Substitutions in a nanobody designed against PatD

An arginine stands out from a helix of PatD, a heterocyst frequency control protein from cyanobacteria. Its side chain offers a binder both a positively charged tip for acids and hydrogen bond acceptors, and a hydrocarbon stem for nonpolar groups. The nanobody variants compared here were modelled against the surface around it. Every structure was a prediction, and every effect on binding was computed from the modelled interface rather than measured.

The PatD sequence: MLSKSHQQELLGWLELLKSLNLLLCADTNNFTLIQNKWYQIQDYLQIKIMTLNSDELDISQQSLFQSWQTETYRYIRLLKTDFLFYQSAKQITTKESRFLVIQQRLNEAINLTDNYLLAVLD

The starting nanobody: QLQLVESGGGLVQAGGSLRLSCTASGSTDFMGWFRQGPGKEREFVAVIDLVLRTTYYVDSVKGRFTISRDNAKNTLYLQMNSLKSEDTAVYYCAAEPEGSIGDLWYWGKGTRVTVSS

Here is the predicted structure of the unmutated complex.
């Protein structure tokens, strides 16, 4: 079972991801807001998520936590390149296609955290 | 403050090759090449994620360009083969420092590549 501190950090993480998802779905013309949220997510990852350790968890829980932490880190680095591809696109149809990739990758990162929380809260 | 110094640009005939170099003054987590052609916006060319050890290329250069890094020299390379007139641009090295927060790209001054037909 996760500590209350770990649970709060995971819930905060999930809220940041879902908040970005809302901005992506609402209006692409607010790119400044999207970028600011994206910076918050990267900052939170480095300061709050990657600094969590699993030493106090049972051995089976340690494996789940470490896998989640590693995959979450990987997804955020992939999102960084997805944003790079989106920002470099010049044709409207290419830009729209690359925006959908960002949305799908973000949803996968959200699902990763949702599935982890479901596995450890019981 | 991360500093980036590019070299290797020049004039080359279509079908030819050039190798660009970029030396970084410090440790980096991402490095890459961008280019700006005449009357065009700056565009992504190739990026290497130094943490995941993965490379990414814009579709128009796949199979022709290769990004690589010499870690001992802290130097990024772009091998450009089968050059086309469309590749004519100022090529910029870009990098993010190790452990940076957010999208904090530092840029070199650029090196000009001209491909003649």
């Amino acid at each position: 079972m996760l500590s209350k501190s770990h649970q709060q950090e995971l819930l905060g993480w999930l809220e940041l991801l879902k908040s970005l998802n809302l901005l992506l779905c609402a209006d692409t013309n607010n790119f400044t807001l999207i970028q600011n949220k994206w910076y918050q997510i990267q900052d939170y990852l480095q300061i709050k998520i990657m600094t969590l350790n699993s030493d106090e968890l049972d051995i089976s829980q340690q494996s789940l936590f470490q896998s989640w932490q590693t995959e979450t880190y990987r997804y955020i680095r992939l999102l960084k390149t997805d944003f790079l591809f989106y920002q470099s696109a010049k044709q409207i149809t290419t830009k729209e296609s690359r925006f959908l990739v960002i949305q799908q990758r973000l949803n996968e990162a959200i699902n990763l955290t949702d599935n982890y929380l479901l596995a450890v809260l019981d | 403050q991360l500093q980036l110094v590019e070299s290797g640009g020049g004039l080359v005939q279509a079908g030819g090759s050039l190798r660009l170099s970029c030396t970084a003054s410090g440790s980096t987590d991402f490095m890459g090449w961008f280019r700006q052609g005449p009357g065009k916006e700056r565009e992504f060319v190739a990026v290497i994620d130094l943490v995941l050890r993965t490379t990414y290329y814009v579709d128009s250069v796949k199979g022709r360009f290769t990004i690589s890094r010499d870690n001992a020299k802290n130097t990024l390379y772009l091998q450009m083969n089968s050059l086309k007139s469309e590749d004519t641009a100022v090529y910029y090295c870009a990098a993010e420092p190790e452990g940076s927060i957010g999208d904090l790209w530092y840029w070199g001054k650029g090196t000009r590549v001209t491909v003649s037909s």

Numbering runs sequentially along each chain, with no antibody scheme. The arginine is PatD's R77, and in the starting model the nanobody's D29, F30, D49, V51 and L52 gathered around it. Further along the helix, the target's T81, L84 and F85 met a patch formed by binder residues F34, F44, V47 and Y56. The nanobody's third loop, CDR3, paired E96 and D103 with the target's K80 and reached the neighbouring helix that carries D43 and Q46. Each design was made from the best design so far and compared with it.

The first design carried L52Y, which was predicted to impair binding severely. The binder's L52, in CDR2, had rested against R74 and R77 of PatD, where a leucine can lie along the arginine stems. With tyrosine, the nanobody could not be placed reliably on the target. The larger, more rigid ring may have been hard to accommodate there.

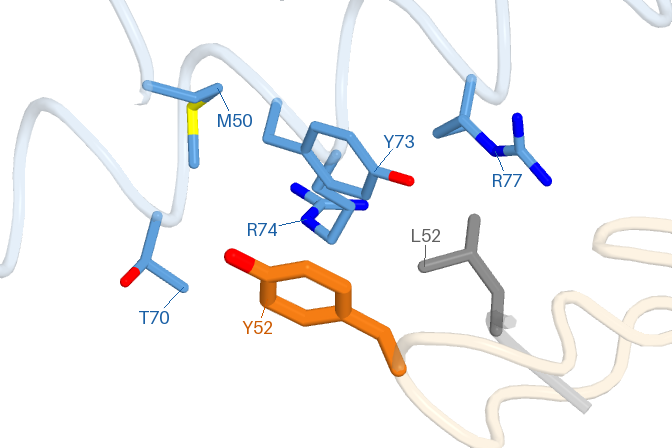
L52Y is shown with the old side chain in gray, the new one in orange, and target residues including Y73, R74 and R77 in blue. Only one of the repeated predictions is pictured each time, with dashes for its possible hydrogen bonds; a bond that most other predictions lack is treated as absent in the text.

The D49T design scored far below the start. Aspartate had formed a salt bridge with the target's R77, and the threonine variant gave no trustworthy model of the complex. Threonine can make hydrogen bonds but has no charge, so the loss of the ion pair is a likely cause.

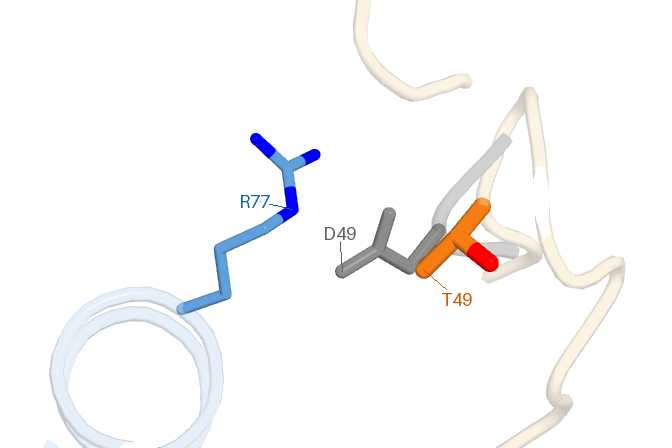
D49T is overlaid on the earlier design's pose, beside PatD's R77.

With L52D, the nanobody was expected to be a much weaker binder. An acid next to the target's R74 and R77 looks attractive on paper, yet leucine's contacts with them gave way to an uncertain docking. This suggests that the position depends on nonpolar contact with the arginines, which a short, charged side chain supplies poorly.

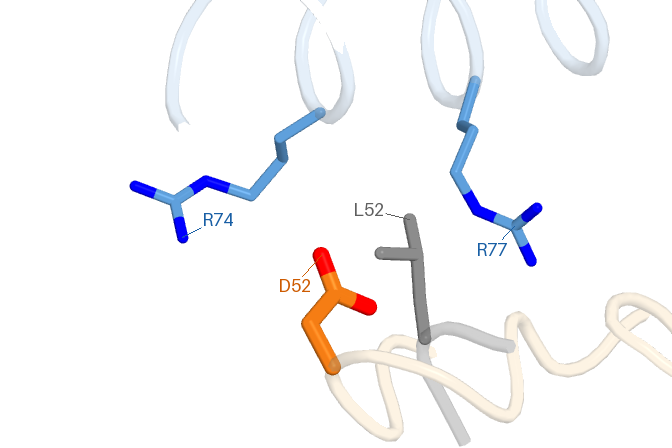
L52D appears with R74 and R77 of the target.

Next door in CDR2, V51Q was predicted to impair binding. Valine had touched both Y73 and R77 of PatD, whereas glutamine kept only the arginine contact. A compact hydrophobic group probably suited the tyrosine ring better than a longer side chain ending in a polar amide.

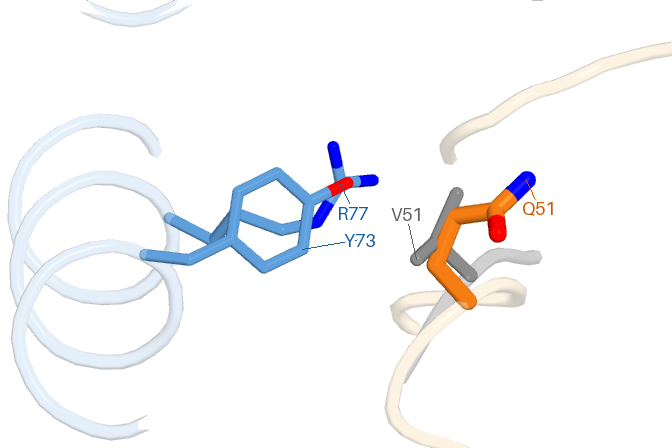
The target's Y73 and R77 are drawn around V51Q.

The framework substitution V47A put the design far below the best so far. The binder's V47 had sat against the target's L84, as had F34 and F44, and with alanine no dependable arrangement of the complex emerged. Trimming valine to a single methyl group may have left a gap in that hydrophobic cluster.

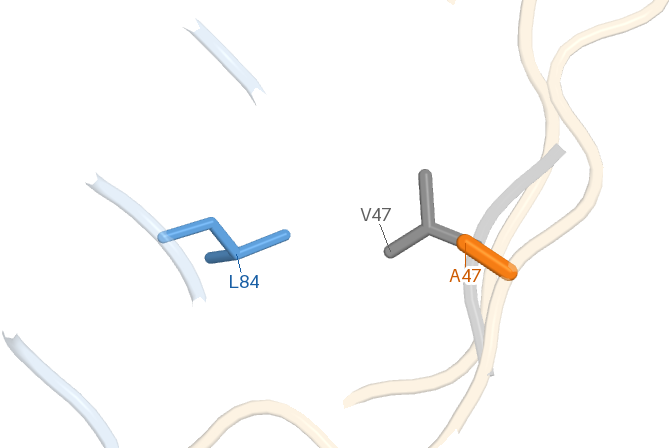
V47A is shown next to L84 of PatD.

Exchanging one aromatic residue for another, Y56W, was expected to make a far weaker binder. Tyrosine had lain against T81 and F85 of the target, while the tryptophan model was too uncertain to assign contacts. The broader double ring may not have fitted, although a role for the lost hydroxyl cannot be excluded.

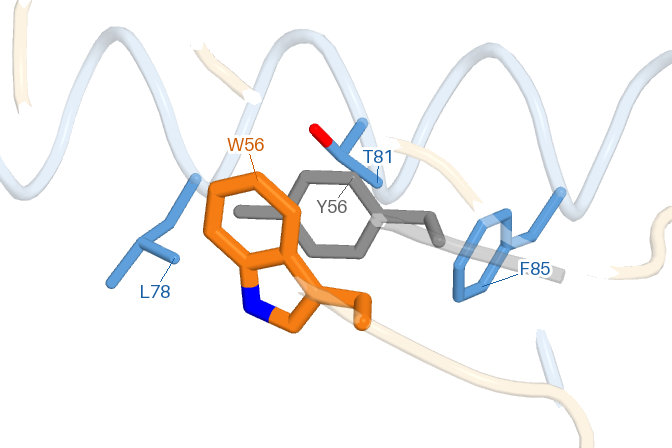
Y56W is seen with target residues L78, T81 and F85.

D49K was predicted to weaken binding greatly. It put a positive charge where aspartate had paired with PatD's positive R77, and the nanobody's placement became unreliable. Repulsion may have contributed, but since neutral threonine also fared badly, the simplest reading is that the acid itself mattered.

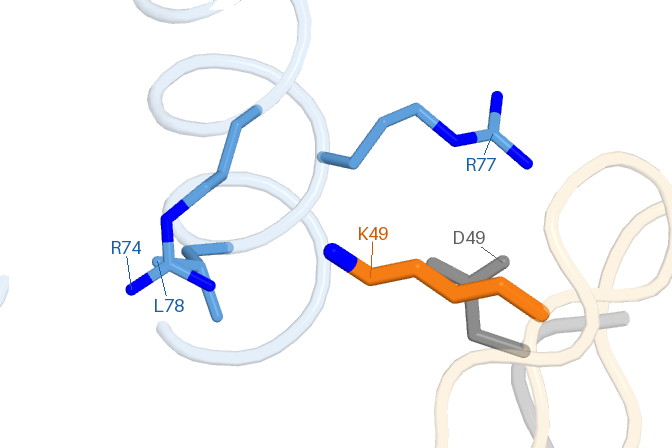
D49K is drawn with PatD's R74, R77 and L78.

In CDR1, D29R scored far below the starting design. D29 had been linked to the target's R77 by a backbone hydrogen bond, and the arginine variant yielded no credible binding geometry. A backbone bond does not by itself explain a side chain preference, but an acid near R77 may have provided favourable electrostatics or helped shape the loop.

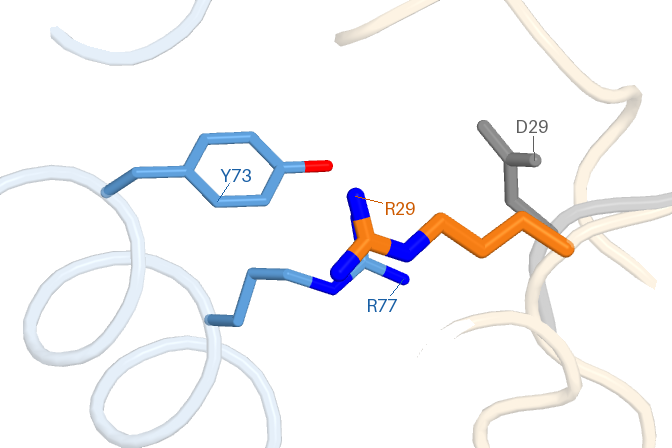
D29R is laid onto the earlier design's pose, with the target's Y73 and R77.

The CDR3 substitution G102F was expected to give a weaker binder. Glycine had made a backbone hydrogen bond with K80 of PatD, whereas phenylalanine left the binding mode in doubt. Its large, flat ring may have needed more room than the loop had against the target.

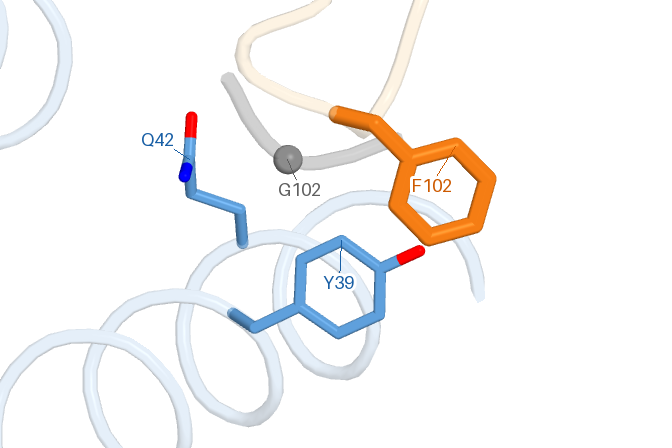
G102F appears alongside Y39 and Q42 of PatD.

A large loss of binding was predicted for V47S. Valine's contact with the target's L84 had no reliable counterpart in the serine model. Serine is small as well as polar, so this result and the alanine one both point to a need for enough hydrocarbon to reach L84.

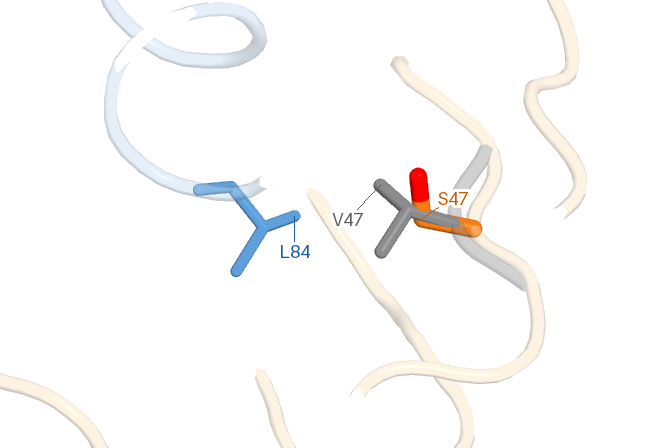
V47S is superimposed on the earlier design's pose near the target's L84.

The L52K design scored far below the best so far, which was still the start. Lysine brought a positive charge to the spot where leucine had met PatD's R74 and R77, and the complex could not be modelled with confidence. With an acid, a base and an aromatic residue all faring badly, leucine's shape and nonpolar character seemed a better explanation than charge alone.

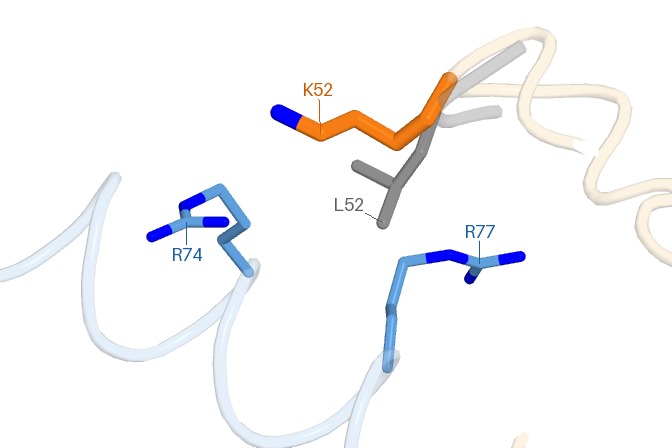
L52K is placed on the earlier design's pose, with target residues R74 and R77.

G102I was predicted to improve binding, and this design became the best so far. In place of glycine's backbone hydrogen bond with K80, isoleucine made contact with Q42, D43 and Q46 on the neighbouring target helix. The binder's I101 changed partners too, leaving D43 and gaining Q42, L45 and Y73. The benefit may therefore have come from both the added side chain and a resettled loop. Given the phenylalanine result, bulk alone seems insufficient, and isoleucine's smaller, branched shape probably fitted better. G102I was carried forward.

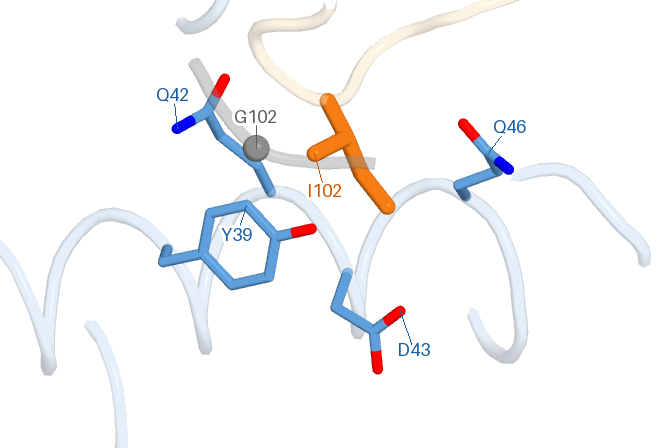
G102I is shown with PatD's Y39, Q42, D43 and Q46.

On that background, I101L scored about level with the best design so far, and isoleucine stayed. I101 had touched the target's Q42, L45, Q46 and Y73, with backbone hydrogen bonds to Q46 and K80. Leucine lost the Q42 contact and the bond to K80 but preserved the rest. Either isomer apparently covered the nonpolar surface of L45 and Y73 well enough.

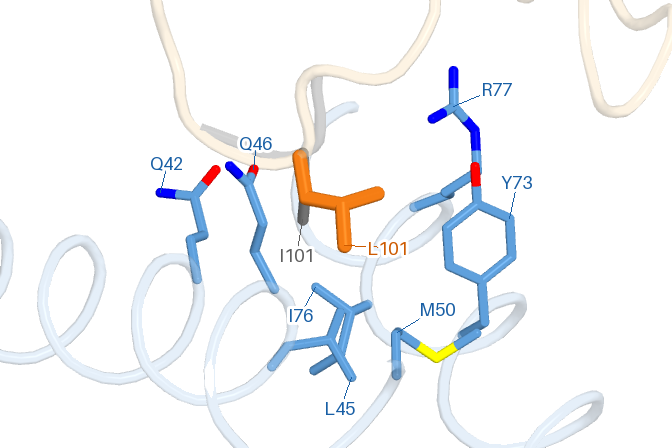
I101L is drawn among target residues including Q42, L45, Q46 and Y73.

With F30M in CDR1, the nanobody was expected to be a stronger binder. Phenylalanine had pressed against R77, K80 and T81 of PatD, while methionine only grazed them, so the contacts do not explain the gain. One possibility is that a slimmer, more flexible side chain let its neighbours settle more comfortably. F30M joined G102I in the best design so far.

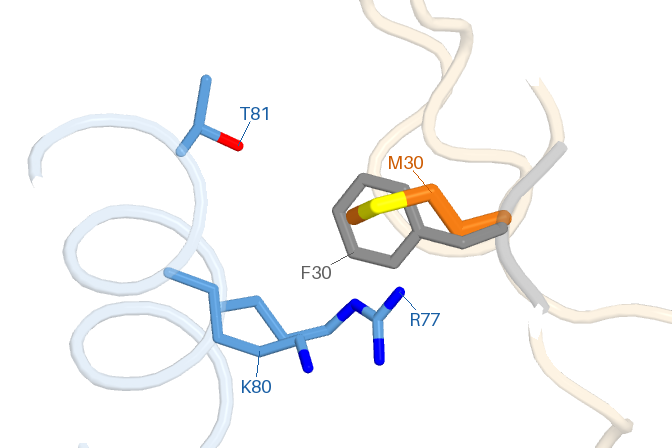
F30M appears with R77, K80 and T81 of the target.

Adding D29L was predicted to impair binding sharply. The backbone hydrogen bond with the target's R77 disappeared, and leucine made only glancing contact with Y73 and R77. Elsewhere, the binder's E96 gained a salt bridge with R77, while I101 picked up the target's I47 but lost Q42, L45 and its backbone bond to Q46. A substitution in CDR1 had thus altered how CDR3 sat in the model. Together with D29R, this suggests that aspartate helped position the nanobody around R77.

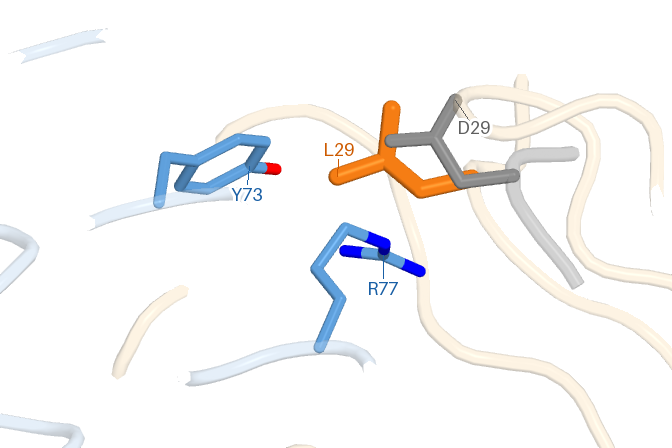
D29L is seen beside PatD's Y73 and R77.

L52Y, now in the presence of F30M and G102I, scored far below the best design so far. Leucine by this point lay against the target's L78 as well as R74 and R77, and tyrosine again left the docking unresolved. The changes in the other loops had apparently done nothing to make a ring acceptable here.

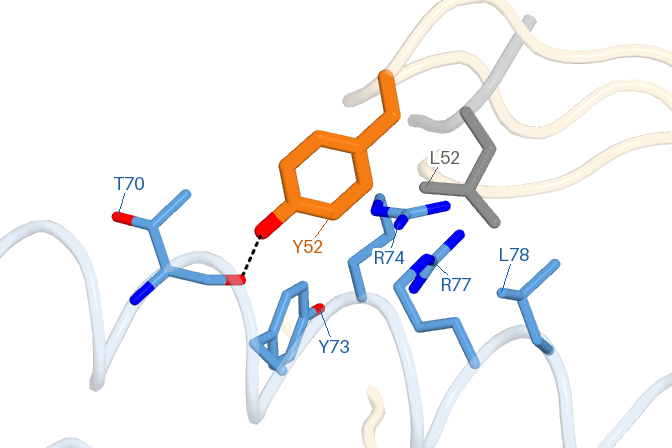
L52Y is shown with target residues including R74, R77 and L78.

The V47L design was expected to bind more weakly. Valine had been seated against PatD's L84, but leucine, despite its extra carbon, only brushed T81 and L84. Since smaller residues had also scored lower, the position seems to favour valine's particular size and its branching close to the backbone.

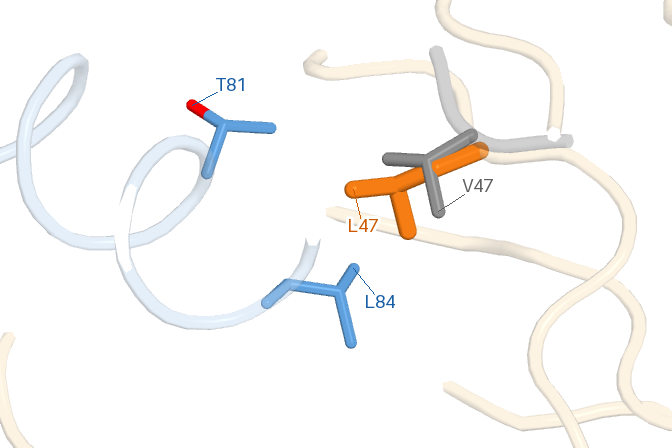
The target's T81 and L84 are drawn with V47L.

S100V, in CDR3, scored above the best design so far and was kept. Serine had been in marginal contact with the target's Q46 and R77, and valine merely skimmed Q46, so direct contacts offer little explanation. Valine restricts the backbone more than serine does and may have steadied the loop that presents I101 and I102.

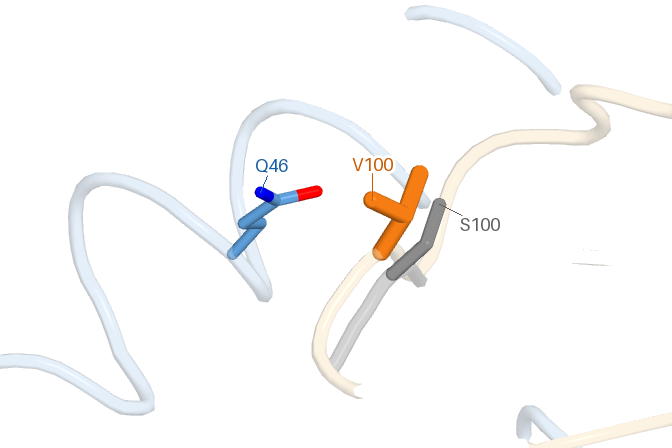
S100V appears next to Q46 of PatD.

The best design overall combined F30M, S100V and G102I. It scored far above the start, and its interface was predicted with confidence.

Its sequence: QLQLVESGGGLVQAGGSLRLSCTASGSTDMMGWFRQGPGKEREFVAVIDLVLRTTYYVDSVKGRFTISRDNAKNTLYLQMNSLKSEDTAVYYCAAEPEGVIIDLWYWGKGTRVTVSS

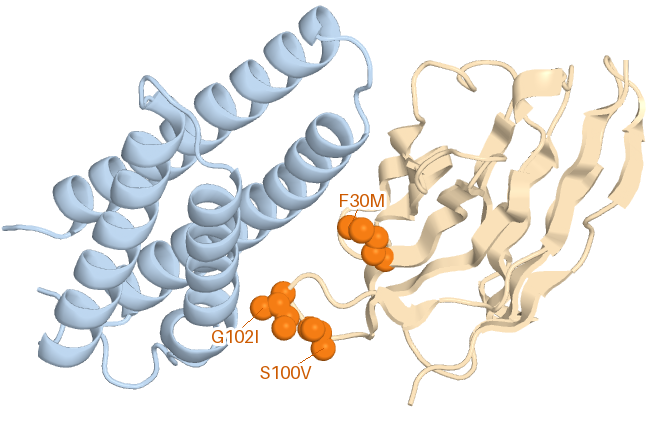
The whole final complex is shown with PatD in pale blue, the nanobody in pale orange, and the side chains that differ from the start as orange spheres.

For a binder to this face of PatD, the predictions favoured meeting R77 with both acidic and aliphatic residues. That meant D49 for the salt bridge, D29 at the backbone hydrogen bond, V51 against Y73 and R77, and L52 along R74, R77 and L78. The target's hydrophobic L84 and F85 were covered by the binder's F34, F44, V47 and Y56, with valine preferred at 47 and tyrosine over tryptophan at 56. Salt bridges from the binder's E96 and D103 to K80, and from D59 to R98, also featured in the final model, though no substitution tested them.

In CDR3, the predictions favoured branched hydrophobic side chains: valine at 100, isoleucine or leucine at 101 facing the target's L45 and Y73, and isoleucine at 102 against Y39, Q42 and D43. In CDR1 they preferred methionine to phenylalanine at 30. They argued against giving up the acids at 29 and 49, putting a polar amide at 51 or a charge at 52, shrinking or lengthening the side chain at 47, and introducing an aromatic ring at 52 or 102.